The target is the catalytic subunit of molybdopterin synthase from Alphaproteobacteria, an enzyme of molybdenum cofactor biosynthesis.

Target sequence: MIRIQTEPLSPGEWLETFSRDRETTGAVASFTGLTRGGAGIERLVLDAYPGFTETVMEGIEAEARDRFEVQDVLAVHRWGPIGVGEPIIFVAVAAAHRRAAFEACDFLMDQFKVRAPFWKKEEGPDGVRWVEPRLQDHDDLARWAPGTL

The site in question spans a loop and helix from Asp47 to Val56, plus strands and loops around Trp119 and Trp130.

The starting design is a 63-residue minibinder with two helices: MSIEEIINERYEEAHKEVKKLFSKLMAAGVSLEVILKIHRKLQKEFNDEMKELKELGEEEEKQ

In silico complex, binder last:
């Protein structure tokens, strides 16, 4: 399931609920992304495109399900104003085996960081700064391209 | 109005326009891949514009 929301994330609670009552699952892998501070940043503001942003992320989930042997996916991305140290994304993957769970979780995060459509700005006492994907984010995406391994 | 206020106002206008455009493209059945390419192009063009405006504002403040 893919969801976006402006409310704070509850990664611990969601991980417990996601893992419960599974009979054929051998592994659950998860990732919680946090908003980092520094350079006078007080918060990050993400502007999403409700409907469209989710549809893109759902397509990415479908790619992960096609590429890896996974049983279930939960991804929740926060948008709106997000304070430093607050969770911005939670991803959980259930699979029969740990390799598929970890790789799919890592794949989803690499894809979401670059392909999920948000406009990002950083806010601080000295003003606003726009944000572009980092060179590392594009390098991480390239790891999953056909013919690079 | 400061350069920074102009930049923020331009950002809000651009995002609103992009939202409208994407709603129309989705309703017309344009593929998600094409819409994503448009988003990346528009975001890059906006960031380049804001960079130029910020540089001009810094030059003016040195006067």
């Amino acid at each position: 399931m893919i969801r976006i929301q402006t409310e704070p994330l509850s990664p611990g609670e969601w991980l417990e609920t996601f893992s419960r009552d599974r009979e054929t699952t051998g592994a659950v892998a998860s990732f919680t992304g946090l908003t980092r501070g520094g350079a006078g940043i007080e918060r990050l503001v993400l502007d999403a495109y409700p409907g469209f942003t989710e549809t893109v992320m759902e397509g990415i989930e479908a790619e992960a399900r096609d590429r890896f042997e996974v049983q279930d996916v939960l991804a929740v991305h926060r948008w709106g104003p997000i304070g430093v140290g607050e969770p911005i994304i939670f991803v959980a993957v259930a699979a029969a085996h740990r390799r598929a769970a970890f790789e799919a979780c890592d794949f989803l995060m690499d894809q979401f960081k670059v392909r999920a459509p948000f406009w990002k700005k950083e806010e601080g006492p000295d003003g606003v700064r726009w944000v572009e994907p980092r060179l590392q984010d594009h390098d991480d995406l390239a790891r999953w391209a056909p013919g690079t391994l | 109005m400061s350069i920074e206020e102009i930049i923020n106002e331009r950002y809000e206008e651009a995002h609103k326009e992009v939202k409208k455009l994407f709603s129309k493209l989705m309703a017309a059945g344009v593929s998600l891949e094409v819409i994503l390419k448009i988003h990346r192009k528009l975001q890059k063009e906006f960031n380049d514009e804001m960079k130029e405006l910020k540089e001009l504002g810094e030059e003016e403040e040195k006067q």

All structures and effects here come from computation, and none has been measured experimentally.

## Variant 1

Binder asparagine 8 goes to glutamate and asparagine 47 to phenylalanine. The starting design has no reliable placement on the target, so neither has earlier contacts to describe. Here's my read on the pair: probably a gain in affinity, and it becomes the current lead.

Glu8, on the first helix, forms a salt bridge with target Lys121. Phe47, on the second, lies against target Trp130, Val131 and Glu132. Either the charge pair or the aromatic packing could be anchoring the binder.

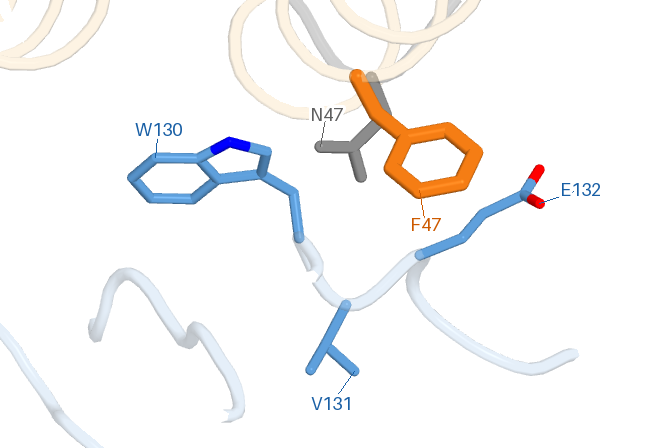
Asparagine 47 to phenylalanine beside target Trp130, Val131 and Glu132, with the old side chain gray, the new one orange and target residues blue. The close-ups each come from a single predicted structure, whose polar contacts are dashed; a bond that most other predictions lack is treated as absent in the text.

## Variant 2

Binder valine 18, which touches target Tyr49 and Trp119, goes to alanine. Relative to the current lead, this probably binds far better, and it is kept.

Ala18 touches only Tyr49, while binder Met26 gains target Thr55 and binder His39 gains target Trp119. The smaller side chain may let the helices settle more favorably around these bulky rings.

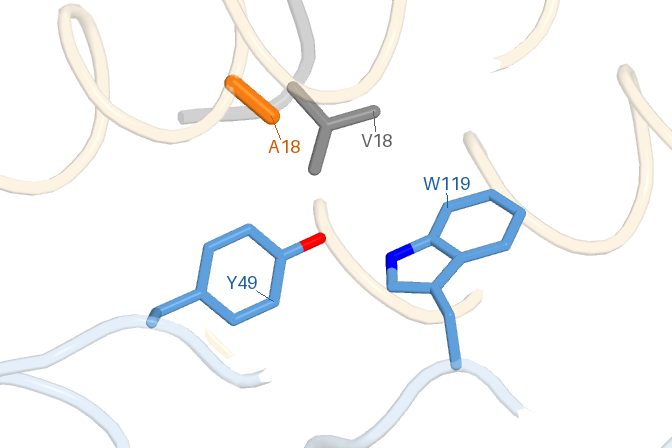
Valine 18 to alanine beside target Tyr49 and Trp119.

## Variant 3

The second helix takes leucine 36 to phenylalanine, histidine 39 to phenylalanine and methionine 50 to glutamine. Leu36 sits against target Phe52, Val56 and Pro117, His39 hydrogen-bonds to target Tyr49, and Met50 touches target Trp130. Carrying these substitutions, the binder is predicted to interact far more weakly than the current lead, which stays.

The model can no longer place the binder reliably. Crowding at 36, a lost hydrogen bond at 39 and added polarity at 50 are all plausible causes.

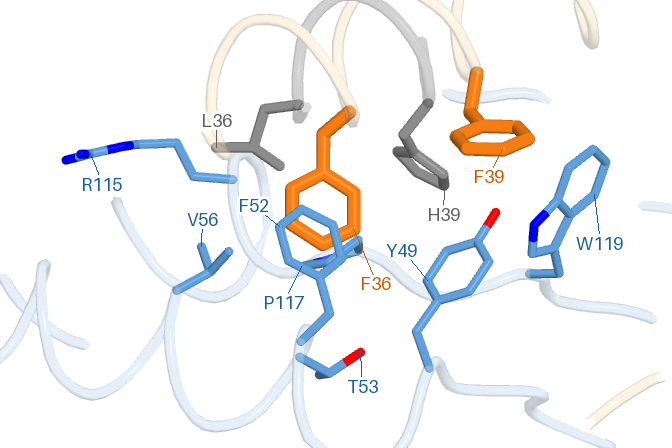
Leucine 36 and histidine 39 to phenylalanine, overlaid on the earlier pose near target Tyr49, Phe52, Val56, Pro117 and Trp119.

## Variant 4

Binder glutamate 8, now just grazing target Lys121, goes to methionine. Tyrosine 11, which hydrogen-bonds to target Asp47 and touches Trp119 and Trp130, goes to leucine. Afterward, the binder is expected to hold on about as tightly as the current lead, and neither substitution is kept.

Both new side chains meet target Trp130. Binder Glu12 pairs with target Lys121 and binder His15 bonds to target Asp47, so neighbors may be taking over the polar work.

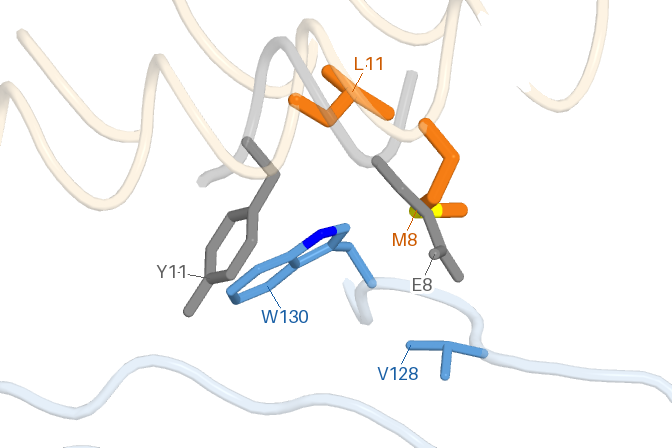
Tyrosine 11 to leucine and glutamate 8 to methionine near target Val128 and Trp130, with the old binder overlaid on the new pose.

## Variant 5

Binder histidine 15 and phenylalanine 46 both go to arginine. His15 touches target Asp47 and Tyr49 and bonds to the Ala48 backbone, while Phe46 spans target Trp119 and Trp130. My read is a probable loss in affinity, so the lead stands.

Arg15 forms a salt bridge with Asp47 but gives up Tyr49 and the backbone bond, and Arg46 loses Trp130. The new charge pair apparently cannot replace what the rings provide.

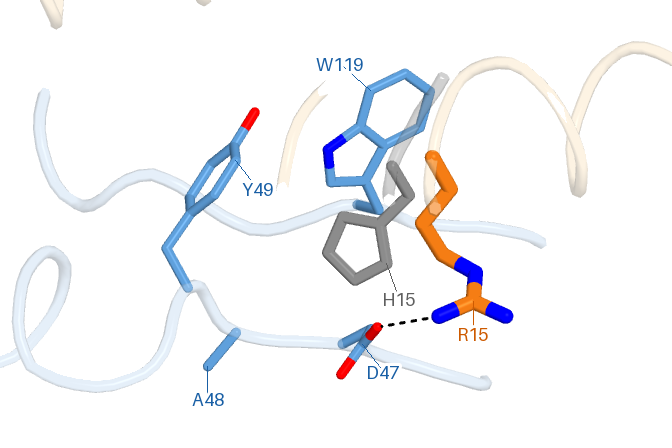
Histidine 15 to arginine beside target Asp47, Ala48, Tyr49 and Trp119.

## Variant 6

The binder takes lysine 19 to phenylalanine, isoleucine 35 to methionine and methionine 50 to phenylalanine. The old residues touch target Tyr49, Phe52 and Trp130, respectively. Compared with the current lead, this probably binds about the same, and it is not adopted.

All three retain their partners, and Phe19 adds target Pro50. Losses elsewhere, such as binder Phe46 leaving Trp130, may offset the extra packing.

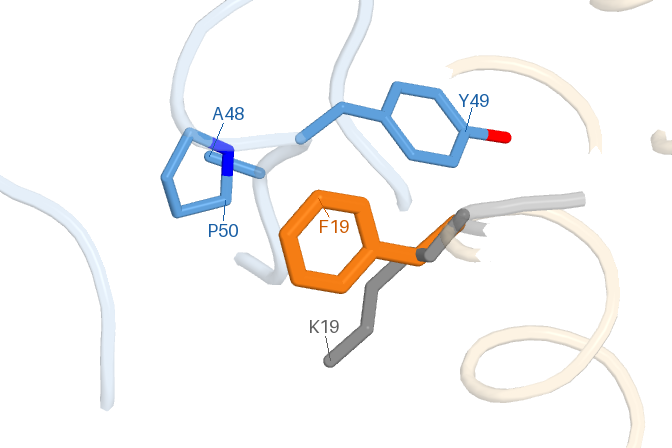
Lysine 19 to phenylalanine beside target Ala48, Tyr49 and Pro50.

## Variant 7

Binder lysine 19, resting on target Tyr49, goes to glycine. The modelled interaction is far weaker than that of the current lead, so lysine stays.

Gly19 hardly reaches Tyr49, and binder His39 loses its hydrogen bond to that residue. Lysine's hydrocarbon stem likely supplies useful packing, and glycine may also destabilize the helix.

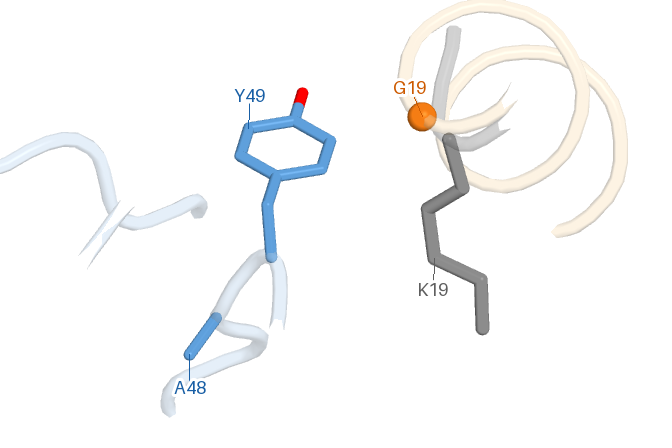
Lysine 19 to glycine beside target Ala48 and Tyr49.

## Variant 8

The binder takes tyrosine 11 to histidine, glutamine 43 to lysine and methionine 50 to leucine. Tyr11 hydrogen-bonds to target Asp47, Gln43 bonds to the target's Phe118 backbone, and Met50 touches target Trp130. After these substitutions, the binder is predicted to hold on more tightly and becomes the current lead.

Each replacement preserves those interactions, and binder Glu8 now touches target Val128 and hydrogen-bonds to Trp130. That closer fit may explain the gain, though no single substitution can be credited.

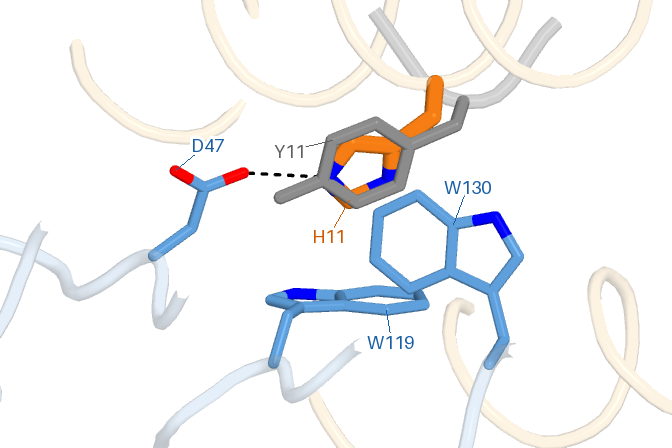
Tyrosine 11 to histidine beside target Asp47, Trp119 and Trp130.

## Variant 9

Binder lysine 19 goes to glycine, phenylalanine 22 to isoleucine and leucine 32 to alanine. Together, the old residues cover target Tyr49, Phe52 and Thr55. I read this as probably a large loss in affinity, and the lead is unchanged.

Ile22 still touches both rings, but Gly19 and Ala32 only brush their partners. Stripping so much bulk likely leaves this patch poorly covered.

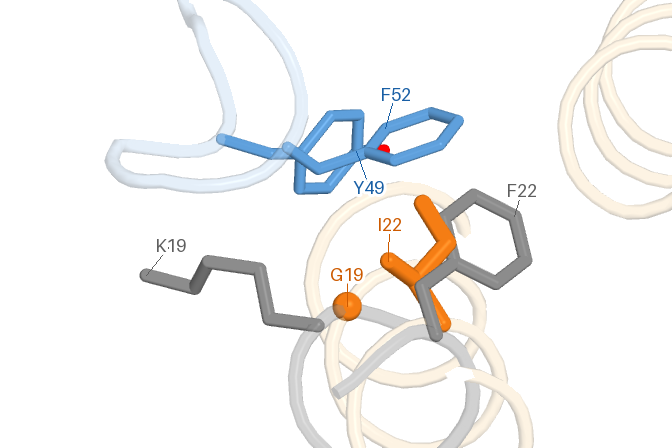
Phenylalanine 22 to isoleucine and lysine 19 to glycine near target Tyr49 and Phe52, with the old binder overlaid on the new pose.

## Variant 10

Binder phenylalanine 22, against target Tyr49 and Phe52, goes to isoleucine alone. Relative to the current lead, this probably binds far worse, and it is dropped.

Ile22 keeps both partners, but binder Glu8 and His11 lose their hydrogen bonds to target Trp130 and Asp47. A branched side chain may fit less well than a flat ring, shifting the whole helix.

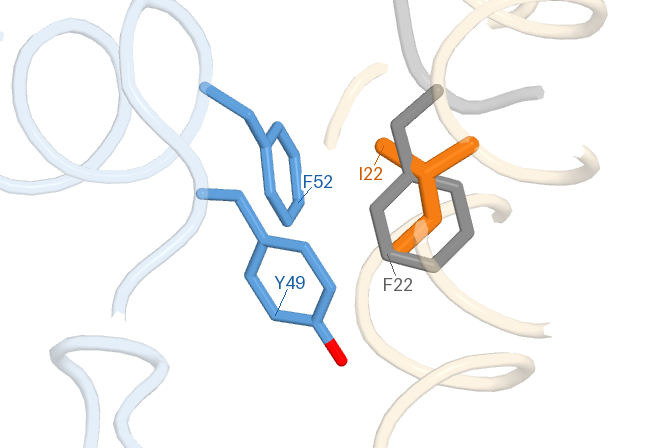
Phenylalanine 22 to isoleucine beside target Tyr49 and Phe52.

## Variant 11

Binder serine 2, a loop residue without lasting target contact, goes to threonine. Phenylalanine 22, on target Tyr49 and Phe52, goes to isoleucine. With both, the computed interaction is far weaker than the current lead's, so neither is kept.

Thr2 makes no steady contact either, and Ile22 loses Phe52. Variant 10 suggests that isoleucine is enough to explain the drop.

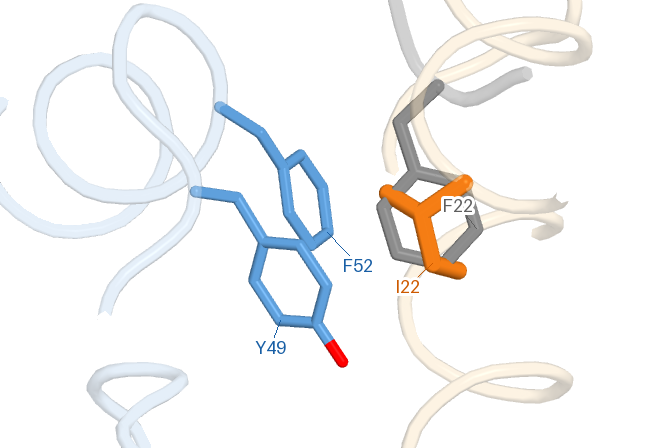
Phenylalanine 22 to isoleucine with target Tyr49 and Phe52.

## Variant 12

Binder glutamate 4 goes to aspartate, lysine 19 to leucine and leucine 36 to phenylalanine. Glu4 touches target Gly127, Lys19 target Tyr49, and Leu36 target Phe52, Val56 and Pro117. Afterward, the binder is expected to hold on far more loosely, and the lead stands.

Asp4 loses its contact, Leu19 keeps Tyr49, and Phe36 moves to target Val114 and Arg115. As in variant 3, phenylalanine may be too large for leucine's niche, though neither variant isolates it.

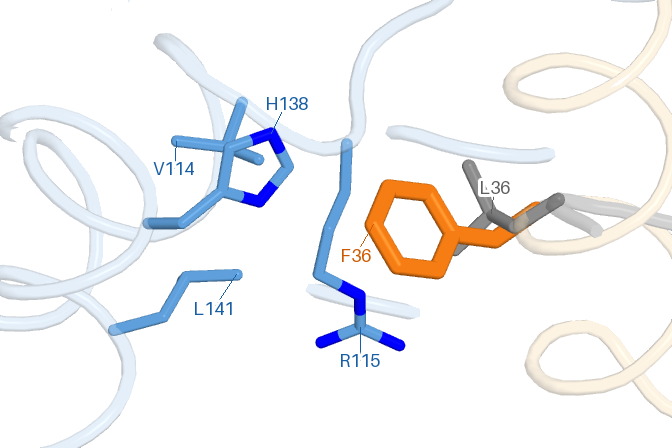
Leucine 36 to phenylalanine near target Val114, Arg115, His138 and Leu141, with the old binder overlaid on the new pose.

## Variant 13

Binder isoleucine 7 and alanine 18, which graze target Trp130 and Tyr49 respectively, both go to leucine. Isoleucine 35, on target Phe52, goes to arginine. My read is probably a large affinity loss, so none carries forward.

Leu7 has no lasting contact, Leu18 meets target Trp119, and Arg35 stays on Phe52. Bulk at 18 may undo alanine's benefit, and a charge beside Phe52 could also cost something.

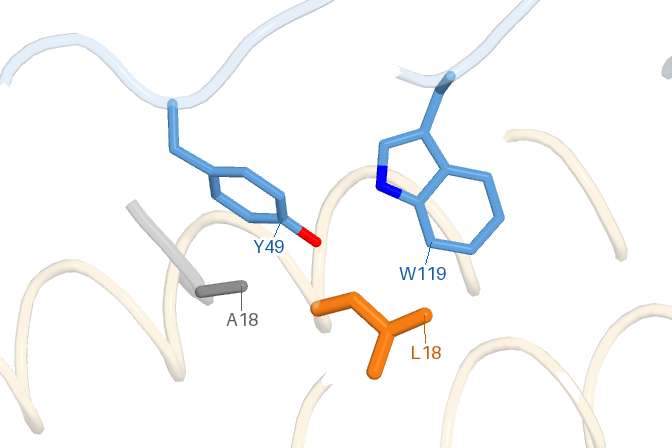
Alanine 18 to leucine beside target Tyr49 and Trp119.

## Variant 14

Binder glutamate 17, with no regular target partner, goes to lysine, while phenylalanine 22, against target Tyr49 and Phe52, goes to isoleucine. This probably binds far worse than the current lead and is set aside.

Lys17 finds no partner, and Ile22 keeps both rings, but binder His15 loses its bond to target Ala48. Isoleucine is again the likelier cause.

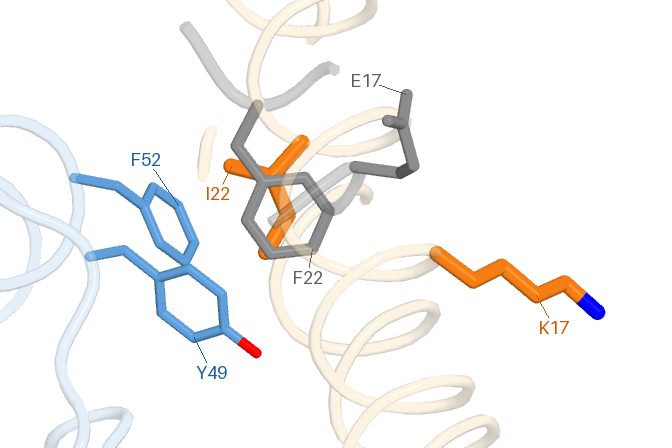
Phenylalanine 22 to isoleucine and glutamate 17 to lysine, with target Tyr49 and Phe52.

## Variant 15

Binder isoleucine 38, which has no persistent target contact, goes to glutamate. Carrying it, the binder forms a weaker predicted interaction than the current lead, so isoleucine stays.

Glu38 also stays off the target, while distant binder Glu8 loses target Val128 and Trp130. Local contacts don't explain this result, though the charge might disturb the binder's own packing.

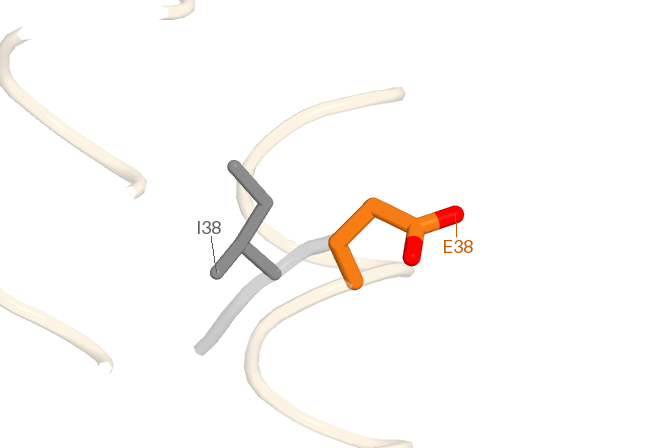
Isoleucine 38 to glutamate, with no target residue near enough to draw.

## Variant 16

Binder lysine 19 goes to glycine and phenylalanine 22 to isoleucine. Both old residues touch target Tyr49, and Phe22 also meets target Phe52. The modelled grip is far looser than the current lead's, and the pair is dropped.

Gly19 scarcely reaches Tyr49, although Ile22 retains both partners. Each substitution is unfavorable alone, and a new backbone bond between binder His15 and Tyr49 apparently cannot compensate.

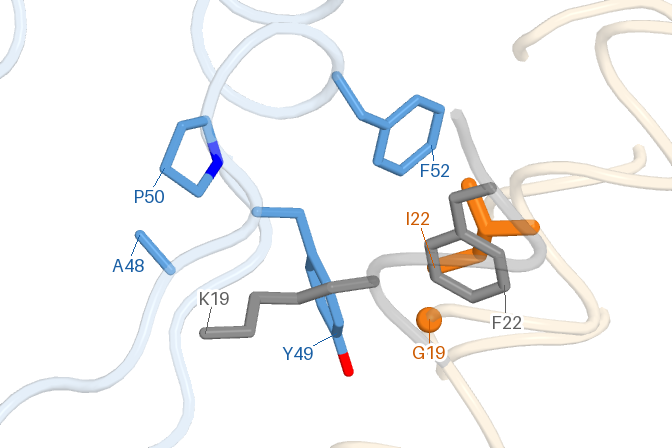
Phenylalanine 22 to isoleucine and lysine 19 to glycine beside target Ala48, Tyr49, Pro50 and Phe52.

## Variant 17

Binder isoleucine 7, grazing target Trp130, goes to lysine. Lysine 43, which bonds to the target's Phe118 backbone and touches Trp119, goes to arginine. Here's my read: probably a large loss in affinity, leaving the lead in place.

Lys7 remains marginal, and Arg43 keeps Trp119 and reaches target Pro133 but loses the backbone bond. That bond, which glutamine and lysine both make, may matter, although Lys7 could share the blame.

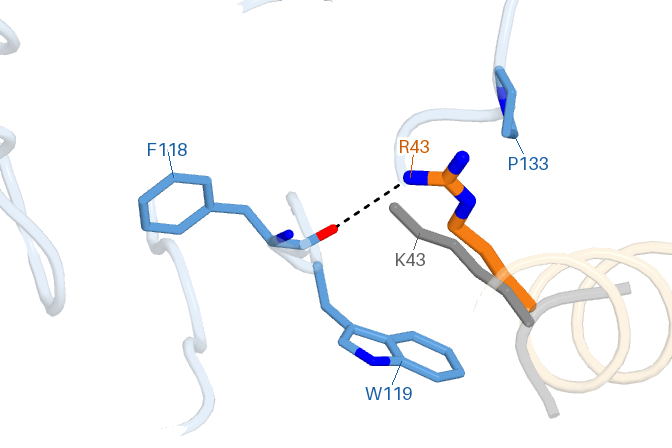
Lysine 43 to arginine beside target Phe118, Trp119 and Pro133.

## What the predictions favor

The best design is variant 8, predicted to bind far better than the start. It carries Glu8, His11, Ala18, Lys43, Phe47 and Leu50.

Final sequence: MSIEEIIEERHEEAHKEAKKLFSKLMAAGVSLEVILKIHRKLKKEFFDELKELKELGEEEEKQ

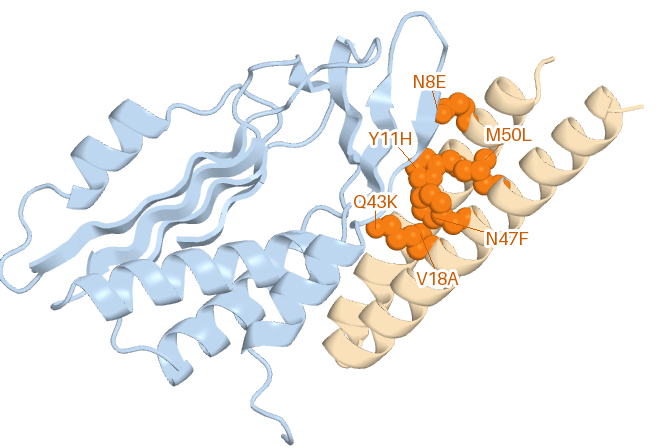
The final complex, with the target pale blue, the binder pale orange and side chains that differ from the start as orange spheres.

The predictions favor covering two aromatic patches on the target. Around target Tyr49 and Phe52, they favor a binder with a flat ring at 22, a substantial side chain such as lysine or phenylalanine at 19, and aliphatic packing from Met26, Leu32, Ile35 and Leu36. Around target Trp119 and Trp130, binder Phe46, Phe47 and Leu50 supply the hydrophobic cover. Between the patches, binder position 18 does best as a small alanine.

Polar binder residues appear to set the alignment: Glu8 pairs with target Lys121, His11 with target Asp47 and His39 with target Tyr49, while His15 and Lys43 bond to the target backbone. Positions 8 and 11 show some latitude.

The clearest things to avoid in the binder are glycine at 19, isoleucine at 22 and, less severely, glutamate at 38, each unfavorable on its own. Leucine at 18, phenylalanine at 36 and arginine at 15, 43 or 46 are also suspect, but that evidence comes only from combined substitutions.